The target is a bacterial acetyltransferase of the GNAT family.

Target sequence: MIQQNENGFSYLKGADILGEITFVPLASEQQIIADHTYVSPAARGQGIAKQLLDALAAYARENQVKIVPQCSYVQSMFDRHAEKYRDVIAGN

Starting nanobody, numbered sequentially rather than by an antibody scheme: QVQLQESGGGLVQAGGSLRLSCAASGSTSSIRVTGWYRQAPGKEREFVAAIFSSGLLNYADSVKGRFTISRDNAKNTVYLQMNSLKPEDTAVYYCAVQVYTGGFTRYWGQGTQVTVSS

In silico complex, binder last:
């Protein structure tokens, strides 16, 4: 399951954190910097990173902020799926 | 590095209670989750309960309503209150933590025996 944290989201199973996405808030700029995406090697290939990014995008929509894609996973996903994320990408 | 010390195991009659403790030392500020697992003879280790740094609690279905996990941050100690114990709760109980230091690493305690007699 996905759990919202103060500055991110974690993918949880039992007592394991299988992945996370984090951000640094720039509240005065209505932006968040997506600075880190991690998925446990043993849990890779299960769409966890995409679910975490989708949770972050939903958070951004709800809180009316834009995402600055600092981490490479988020950069890649924004490049490949711009139509899905266009409304939350900073500088659009 | 995190070191874990479990305590509180023992022999108890069915219907009784025990409280397990897991005291953490070392680089404890990086702990993201503390959990309890158990392993009965001839069985795989199974999840029991977890408390996350966010305060979220998670329980296995088999222990919901009977077991309560809690944390004392001042003592770096996590507790498992086990009520309404049954013979099938008999196992070695292990404390485990997951820490983040550029990736997630798990540390295990040595385990404490819980035996529930009928």
């Amino acid at each position: 399951m996905i759990q919202q944290n103060e500055n991110g989201f974690s993918y949880l199973k039992g007592a394991d954190i299988l992945g996370e996405i984090t951000f640094v808030p720039l509240a005065s700029e209505q932006q968040i910097i997506a600075d880190h995406t991690y998925v446990s090697p043993a849990a890779r290939g299960q769409g966890i990173a995409k679910q975490l990014l989708d949770a972050l995008a939903a958070y951004a929509r709800e809180n009316q902020v834009k995402i600055v894609p600092q981490c490479s996973y988020v950069q890649s996903m924004f490049d490949r799926h711009a139509e899905k994320y266009r409304d939350v990408i900073a500088g659009n | 590095q995190v070191q874990l010390q479990e305590s509180g195991g023992g022999l108890v009659q069915a219907g009784g209670s025990l409280r397990l403790s897991c005291a953490a030392s070392g680089s404890t500020s990086s702990i993201r989750v503390t959990g309890w697992y158990r392993q009965a003879p001839g069985k795989e280790r199974e999840f029991v309960a977890a408390i996350f740094s966010s305060g979220l609690l998670n329980y296995a279905d088999s222990v919901k309503g009977r077991f309560t996990i809690s944390r004392d941050n001042a003592k770096n100690t996590v507790y498992l209150q086990m009520n309404s114990l049954k013979p099938e709760d008999t196992a070695v109980y292990y404390c485990a933590v997951q820490v983040y230091t550029g990736g997630f690493t798990r540390y295990w305690g040595q385990g404490t025996q819980v035996t529930v007699s009928s």

All structures and changes in binding described here come from computation, not from experiment.

In round 1, the binder's CDR1 takes the mutation Arg32Ile. The arginine lies against the target's Ile17 and forms a salt bridge with its Glu20. How does isoleucine compare?

Result: The mutation is predicted to weaken binding, so the starting design remains the baseline. No reliable bound arrangement emerges. Isoleucine could offer a nonpolar contact but cannot pair with a carboxylate, which makes the lost salt bridge a likely cause.

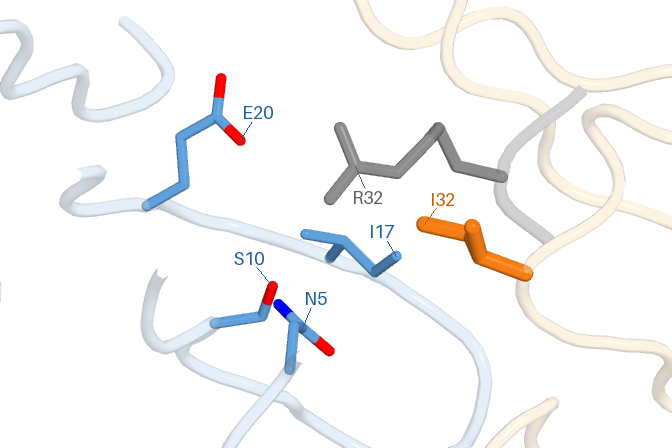
Arg32Ile, with the old side chain in gray, the new one in orange, and target residues including Ile17 and Glu20 in blue. The close-ups each come from a single predicted structure, whose polar contacts are dashed; the text goes by what most predictions agree on, which may be fewer bonds.

Round 2 makes Arg106Lys in CDR3, where the arginine forms a salt bridge with the target's Asp16. What comes of exchanging one positive side chain for another?

Result: The exchange is predicted to strengthen binding, and Lys106 enters the baseline. Lysine keeps the salt bridge, while the binder's framework Tyr37 gains a hydrogen bond to the same aspartate. The smaller charged group may leave room for both to reach it.

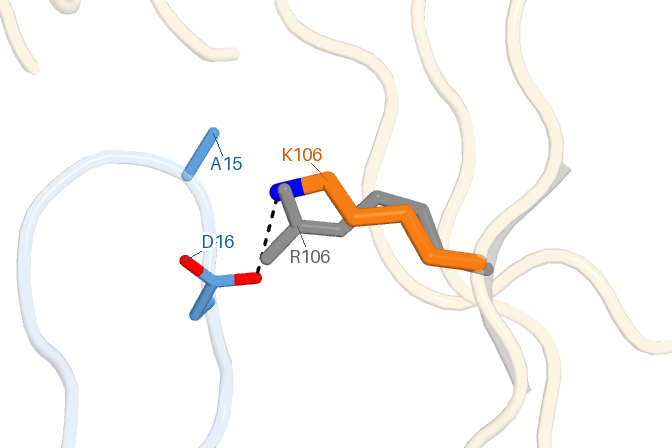
Arg106Lys beside the target's Ala15 and Asp16.

Val33 in CDR1 rests against the target's Ala15 and Ile17. What does Val33Tyr do in round 3?

Result: Predicted binding weakens sharply, and valine stays. The binder can no longer be placed on the target with confidence. A compact side chain probably suits this close nonpolar contact, where a phenol ring would be crowded.

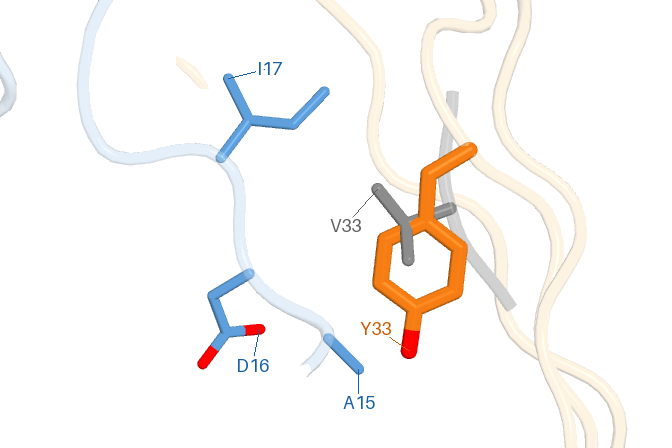
Val33Tyr with the target's Ala15, Asp16 and Ile17.

Round 4 tries Phe104Thr in CDR3, replacing a ring that contacts the target's Ile17 and Tyr38. How does the design respond?

Result: Threonine is predicted to weaken binding and is not kept. It only grazes those target residues, and the binder's Phe52 also loses contact with the target's Ile17. The short, polar side chain seems unable to cover the hydrophobic surface that the ring spans.

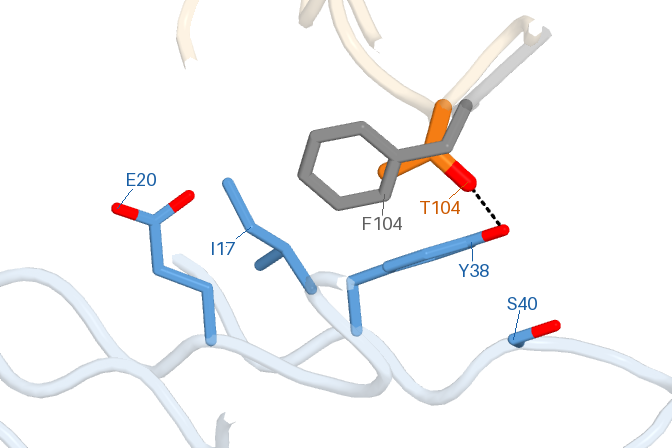
Phe104Thr among the target's Ile17, Glu20, Tyr38 and Ser40.

Round 5 pairs Ser54Asn in CDR2 with Lys106Ala in CDR3. The serine just brushes the target's Asn5, and the lysine forms the salt bridge to its Asp16. What is their combined effect?

Result: Together they are predicted to weaken binding greatly, and neither is carried forward. The modelled complex is too uncertain to show new contacts. Removing the aspartate's charge partner is a plausible cause, though this round cannot separate the two mutations.

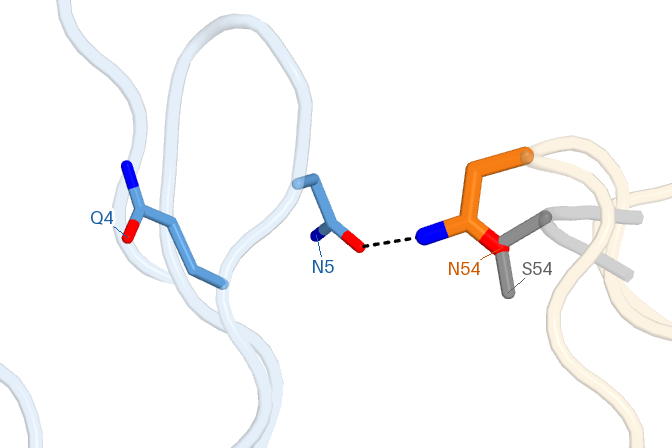
Ser54Asn near the target's Gln4 and Asn5.

Phe52 in CDR2 sits against the target's Leu12 and Ile17. What follows when round 6 introduces Phe52Lys?

Result: Binding is predicted to be far weaker, so the baseline keeps phenylalanine. The variant finds no well-defined position on the target. Lysine presumably gives up the ring's broad packing surface while bringing a charge close to hydrocarbon side chains that cannot compensate for it.

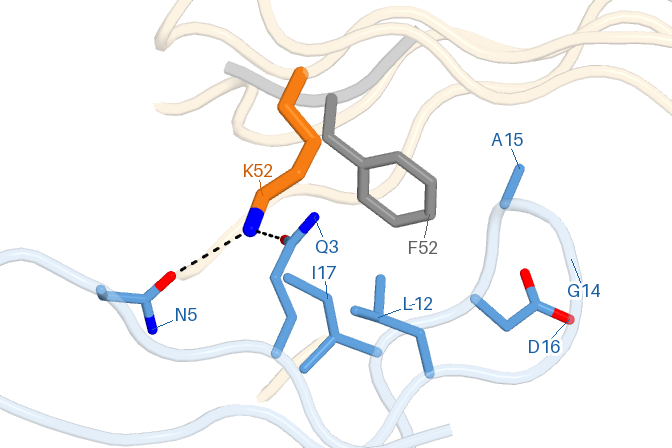
Phe52Lys with nearby target residues, including Leu12, Ala15 and Ile17.

Round 7 combines Leu56Phe in CDR2 with Tyr100Phe in CDR3. The leucine touches the target's Gln3, and the tyrosine hydrogen-bonds to its His36. How do the phenylalanines fare?

Result: The pair is predicted to strengthen binding, and both join the baseline. The binder's Phe56 reaches the target's Met1 and Leu12 as well as Gln3. Its Phe100 gives up the hydrogen bond but lies against the target's His36 and Tyr38. Broader packing may outweigh the lost bond, although neither mutation can be credited alone.

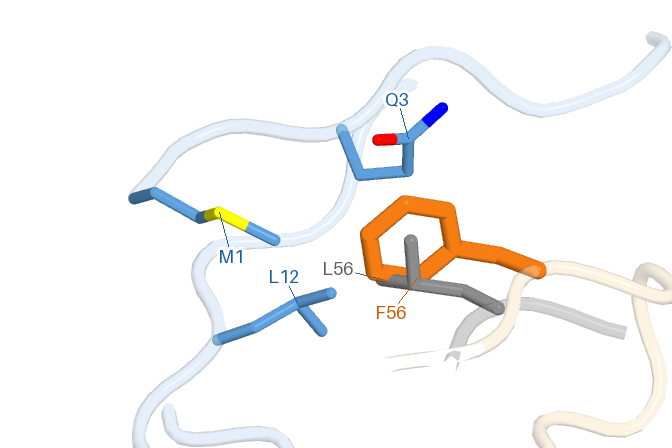
Leu56Phe beside the target's Met1, Gln3 and Leu12.

Round 8 brings Gly35Thr in CDR1 and Ala50Lys in CDR2. The alanine packs against the target's Ala15, which the glycine scarcely reaches. What happens with larger residues at both sites?

Result: A large weakening of binding is predicted, and both mutations are dropped. No dependable complex is obtained. The target's Ala15 probably occupies a snug space with little room for a long, charged lysine, though the threonine may contribute too.

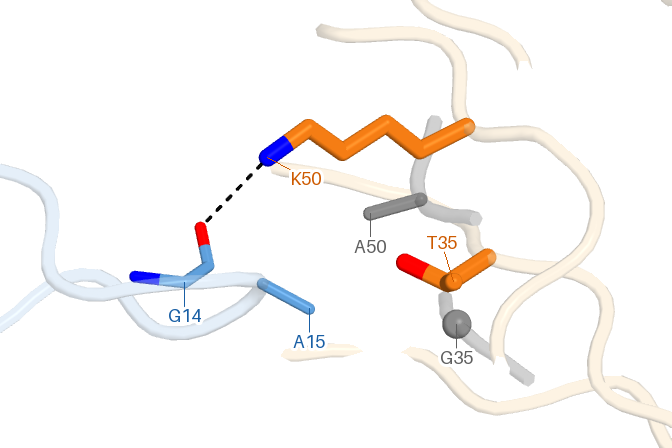
Ala50Lys and Gly35Thr with the target's Gly14 and Ala15.

Thr28 in CDR1 has no consistent contact with the target. Where does Thr28Ile leave the design in round 9?

Result: Predicted binding is essentially unchanged, and the baseline retains threonine. Isoleucine makes no lasting contact either, so its extra hydrophobic surface apparently has nothing on the target to cover.

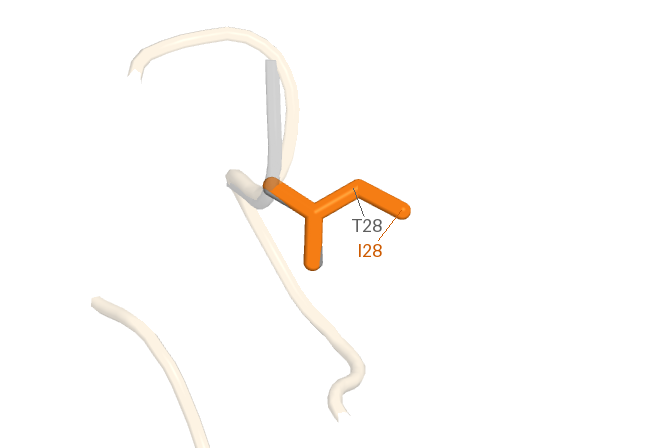
Thr28Ile, with no target residue close enough to be drawn.

Ser53 in CDR2 also lacks a consistent partner on the target. What does round 10 yield with Ser53Asp?

Result: Aspartate is predicted to strengthen binding and becomes part of the baseline. It has no stable contact with the target either, so direct contacts do not explain the gain. An effect on loop shape or longer-range electrostatics is possible.

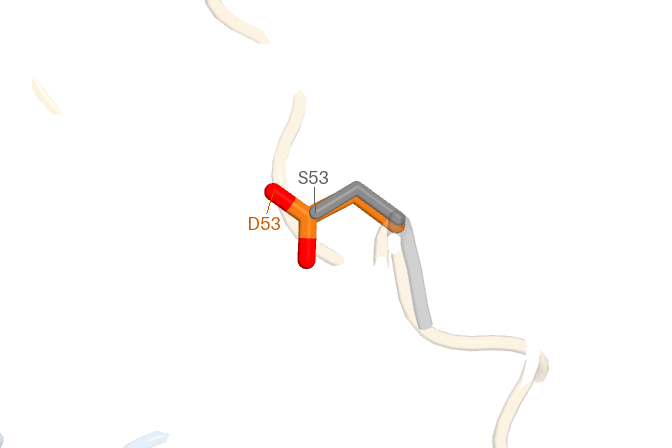
Ser53Asp, with no target residue within drawing range.

Round 11 makes Gln98His in CDR3. The glutamine lies along the target's Asp16 and Ile17 and hydrogen-bonds to the latter's backbone. How does histidine perform there?

Result: It is predicted to weaken binding severely, and glutamine stays. Histidine shows the same packing partners and the same backbone hydrogen bond, so the contacts leave the loss unexplained. Perhaps a rigid ring meets them with poorer geometry than a flexible amide side chain.

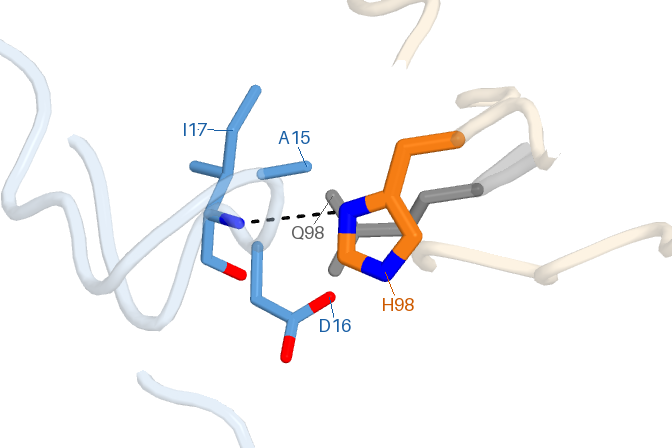
Gln98His alongside the target's Ala15, Asp16 and Ile17.

Round 12 changes CDR3 with Gly102Arg and Phe104Leu. The glycine skims the target's Tyr38, while the phenylalanine leans on its Ile17 and Tyr38. What do these mutations do together?

Result: Modelled binding weakens, leaving the baseline as it is. The arginine finds no regular partner on the target. The leucine keeps the ring's packing partners and adds a hydrogen bond from its own backbone to the target's Tyr38. As with threonine earlier, losing the flat aromatic surface may be the cost, but the arginine could share responsibility.

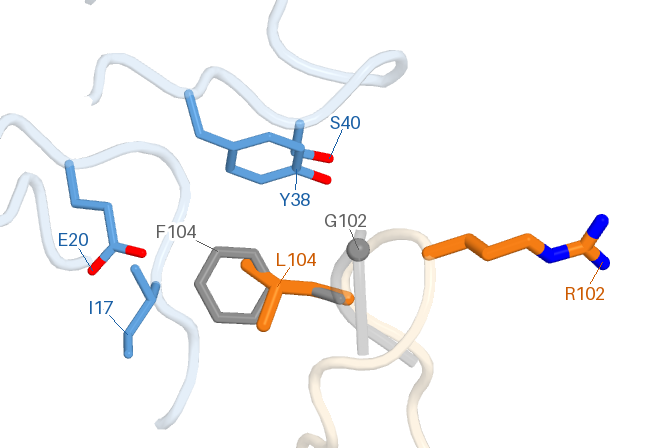
Phe104Leu and Gly102Arg with the target's Ile17, Glu20, Tyr38 and Ser40.

In round 13, CDR3 receives Gln98Tyr and Gly102Glu. The glutamine contacts the target's Asp16 and Ile17, bonding to the Ile17 backbone, and the glycine lightly touches the target's Tyr38. What is the outcome?

Result: The combination is predicted to weaken binding drastically and is set aside. How this variant would sit on the target is unclear. Given the histidine result, a ring may fit poorly at binder position 98, although the effect of the new glutamate cannot be separated out.

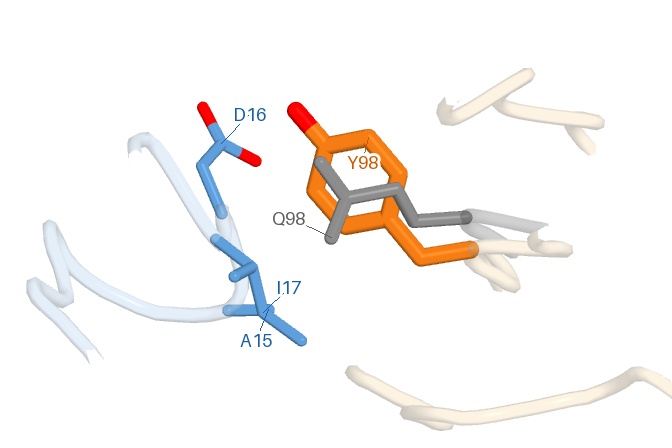
Gln98Tyr next to the target's Ala15, Asp16 and Ile17.

Round 14 tests Lys106Val by itself, at the CDR3 position that pairs with the target's Asp16. How does valine compare with lysine?

Result: Expected binding is much weaker, so lysine remains. Valine loses the salt bridge and makes no persistent contact in its place. This agrees with the round containing Lys106Ala and suggests that the position needs a positive charge on a side chain long enough to reach the aspartate.

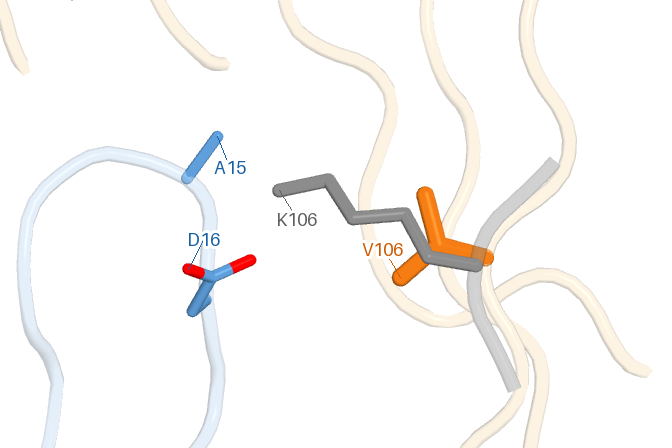
Lys106Val near the target's Ala15 and Asp16.

Round 15 joins Gly35Leu in CDR1 to Phe52Tyr in CDR2. In the current baseline, the glycine hardly meets the target's Ala15, and the phenylalanine covers its Leu12, Ala15 and Ile17. What does this pair do?

Result: It is predicted to weaken binding, and neither mutation is adopted. The leucine now contacts the target's Ala15, and the tyrosine hydrogen-bonds to that residue's backbone while still touching Leu12 and Ile17. The binder's Ser54, Phe100 and Phe104 gain contacts with the target's Asn5, His36 and Glu20, respectively. However, the binder's Val33 and Tyr37 lose their packing against the target's Ala15, and the binder's Phe47 loses the target's Gly14. The added bulk may shift this target loop out of a close fit that the new contacts do not replace.

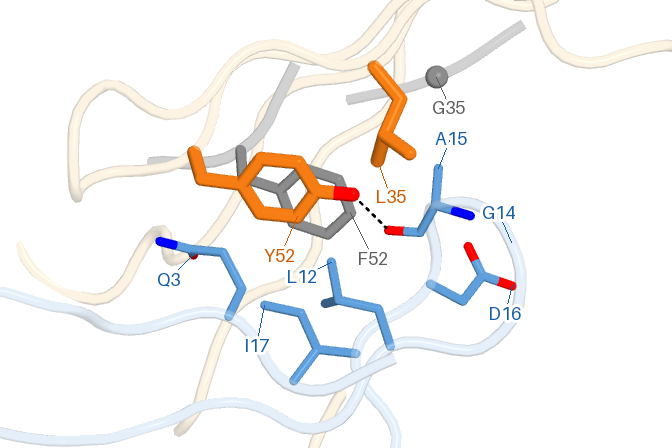
Phe52Tyr and Gly35Leu with target residues including Leu12, Gly14, Ala15 and Ile17.

Round 16 places Ala50Val and Ser54Glu in CDR2. The alanine rests against the target's Ala15, and the serine makes only glancing contact with its Asn5. How does the binder respond?

Result: These mutations are predicted to weaken binding substantially, so the baseline stands. There is no trustworthy placement to inspect. Like lysine earlier, valine may overfill the space beside the target's Ala15, but both were tested with a second mutation, and here the glutamate could also matter.

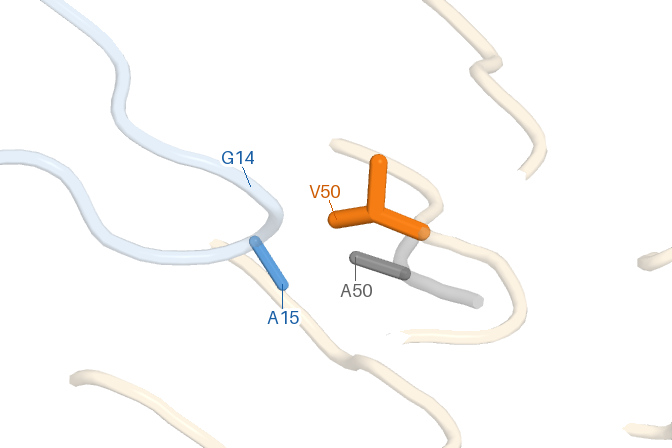
Ala50Val beside the target's Gly14 and Ala15.

Round 17 makes Arg32Val in CDR1, where arginine still touches the target's Ile17 and pairs with its Glu20. What happens with valine?

Result: Predicted binding weakens steeply, and arginine is retained. Valine preserves the contact with the target's Ile17 but not the salt bridge. Both nonpolar replacements thus point to the charge pair as important, though the contacts do not explain why the drop is larger this time.

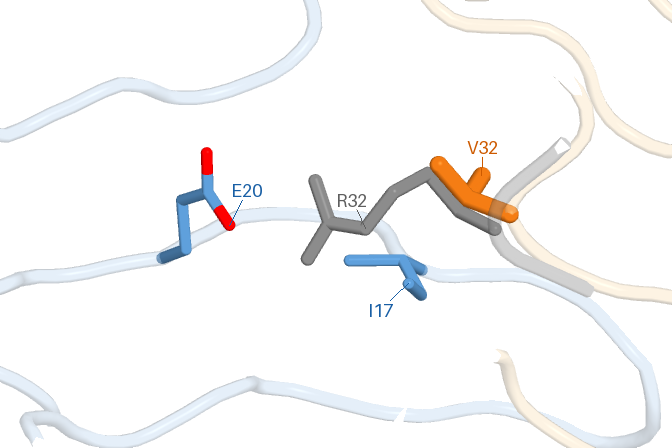
Arg32Val with the target's Ile17 and Glu20.

The best design overall carries Ser53Asp, Leu56Phe, Tyr100Phe and Arg106Lys. It is predicted to bind far more strongly than the starting nanobody, and its interface is modelled with moderate confidence.

Final sequence: QVQLQESGGGLVQAGGSLRLSCAASGSTSSIRVTGWYRQAPGKEREFVAAIFDSGFLNYADSVKGRFTISRDNAKNTVYLQMNSLKPEDTAVYYCAVQVFTGGFTKYWGQGTQVTVSS

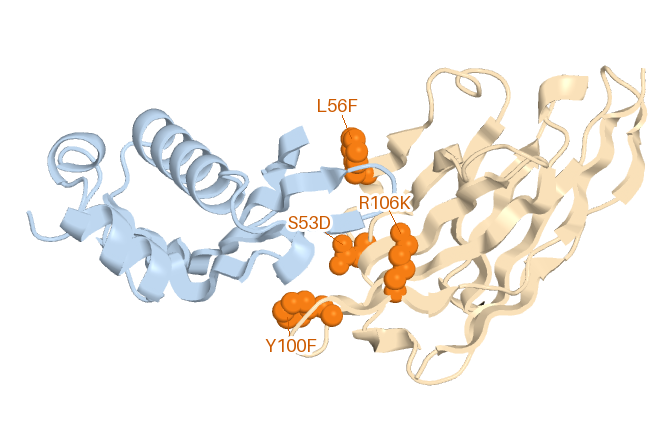
The whole final complex, with the target in pale blue, the binder in pale orange and the side chains that differ from the start as orange spheres.

The predictions favor a binder that fits closely around the target's Gly14 and Ala15 loop and the adjoining strand residues Asp16 and Ile17. Small binder residues appear to suit this region, namely Val33, Gly35 and Ala50, though the last two were only changed alongside other mutations. Around them, the binder's Tyr37, Phe47 and Phe52 supply aromatic packing, while its Tyr37, Asn58 and Gln98 hydrogen-bond to the target's backbone. Long, positive side chains are favored opposite the target's acids: binder Arg32 for Glu20, and binder Lys106, in preference to arginine, for Asp16.

Farther out, the predictions favor phenylalanine at binder position 104, against the target's Ile17 and Tyr38. They also favor phenylalanines at binder positions 56 and 100, tested together, the first covering the target's Met1, Gln3 and Leu12 and the second its Tyr38. Aspartate is preferred at binder position 53 for reasons the contacts do not reveal.

The binder changes predicted to be worth avoiding are removing the positive charge at 32 or 106, putting lysine at 52, giving up the ring at 104, introducing a ring at 98, and adding bulk around the target's Ala15.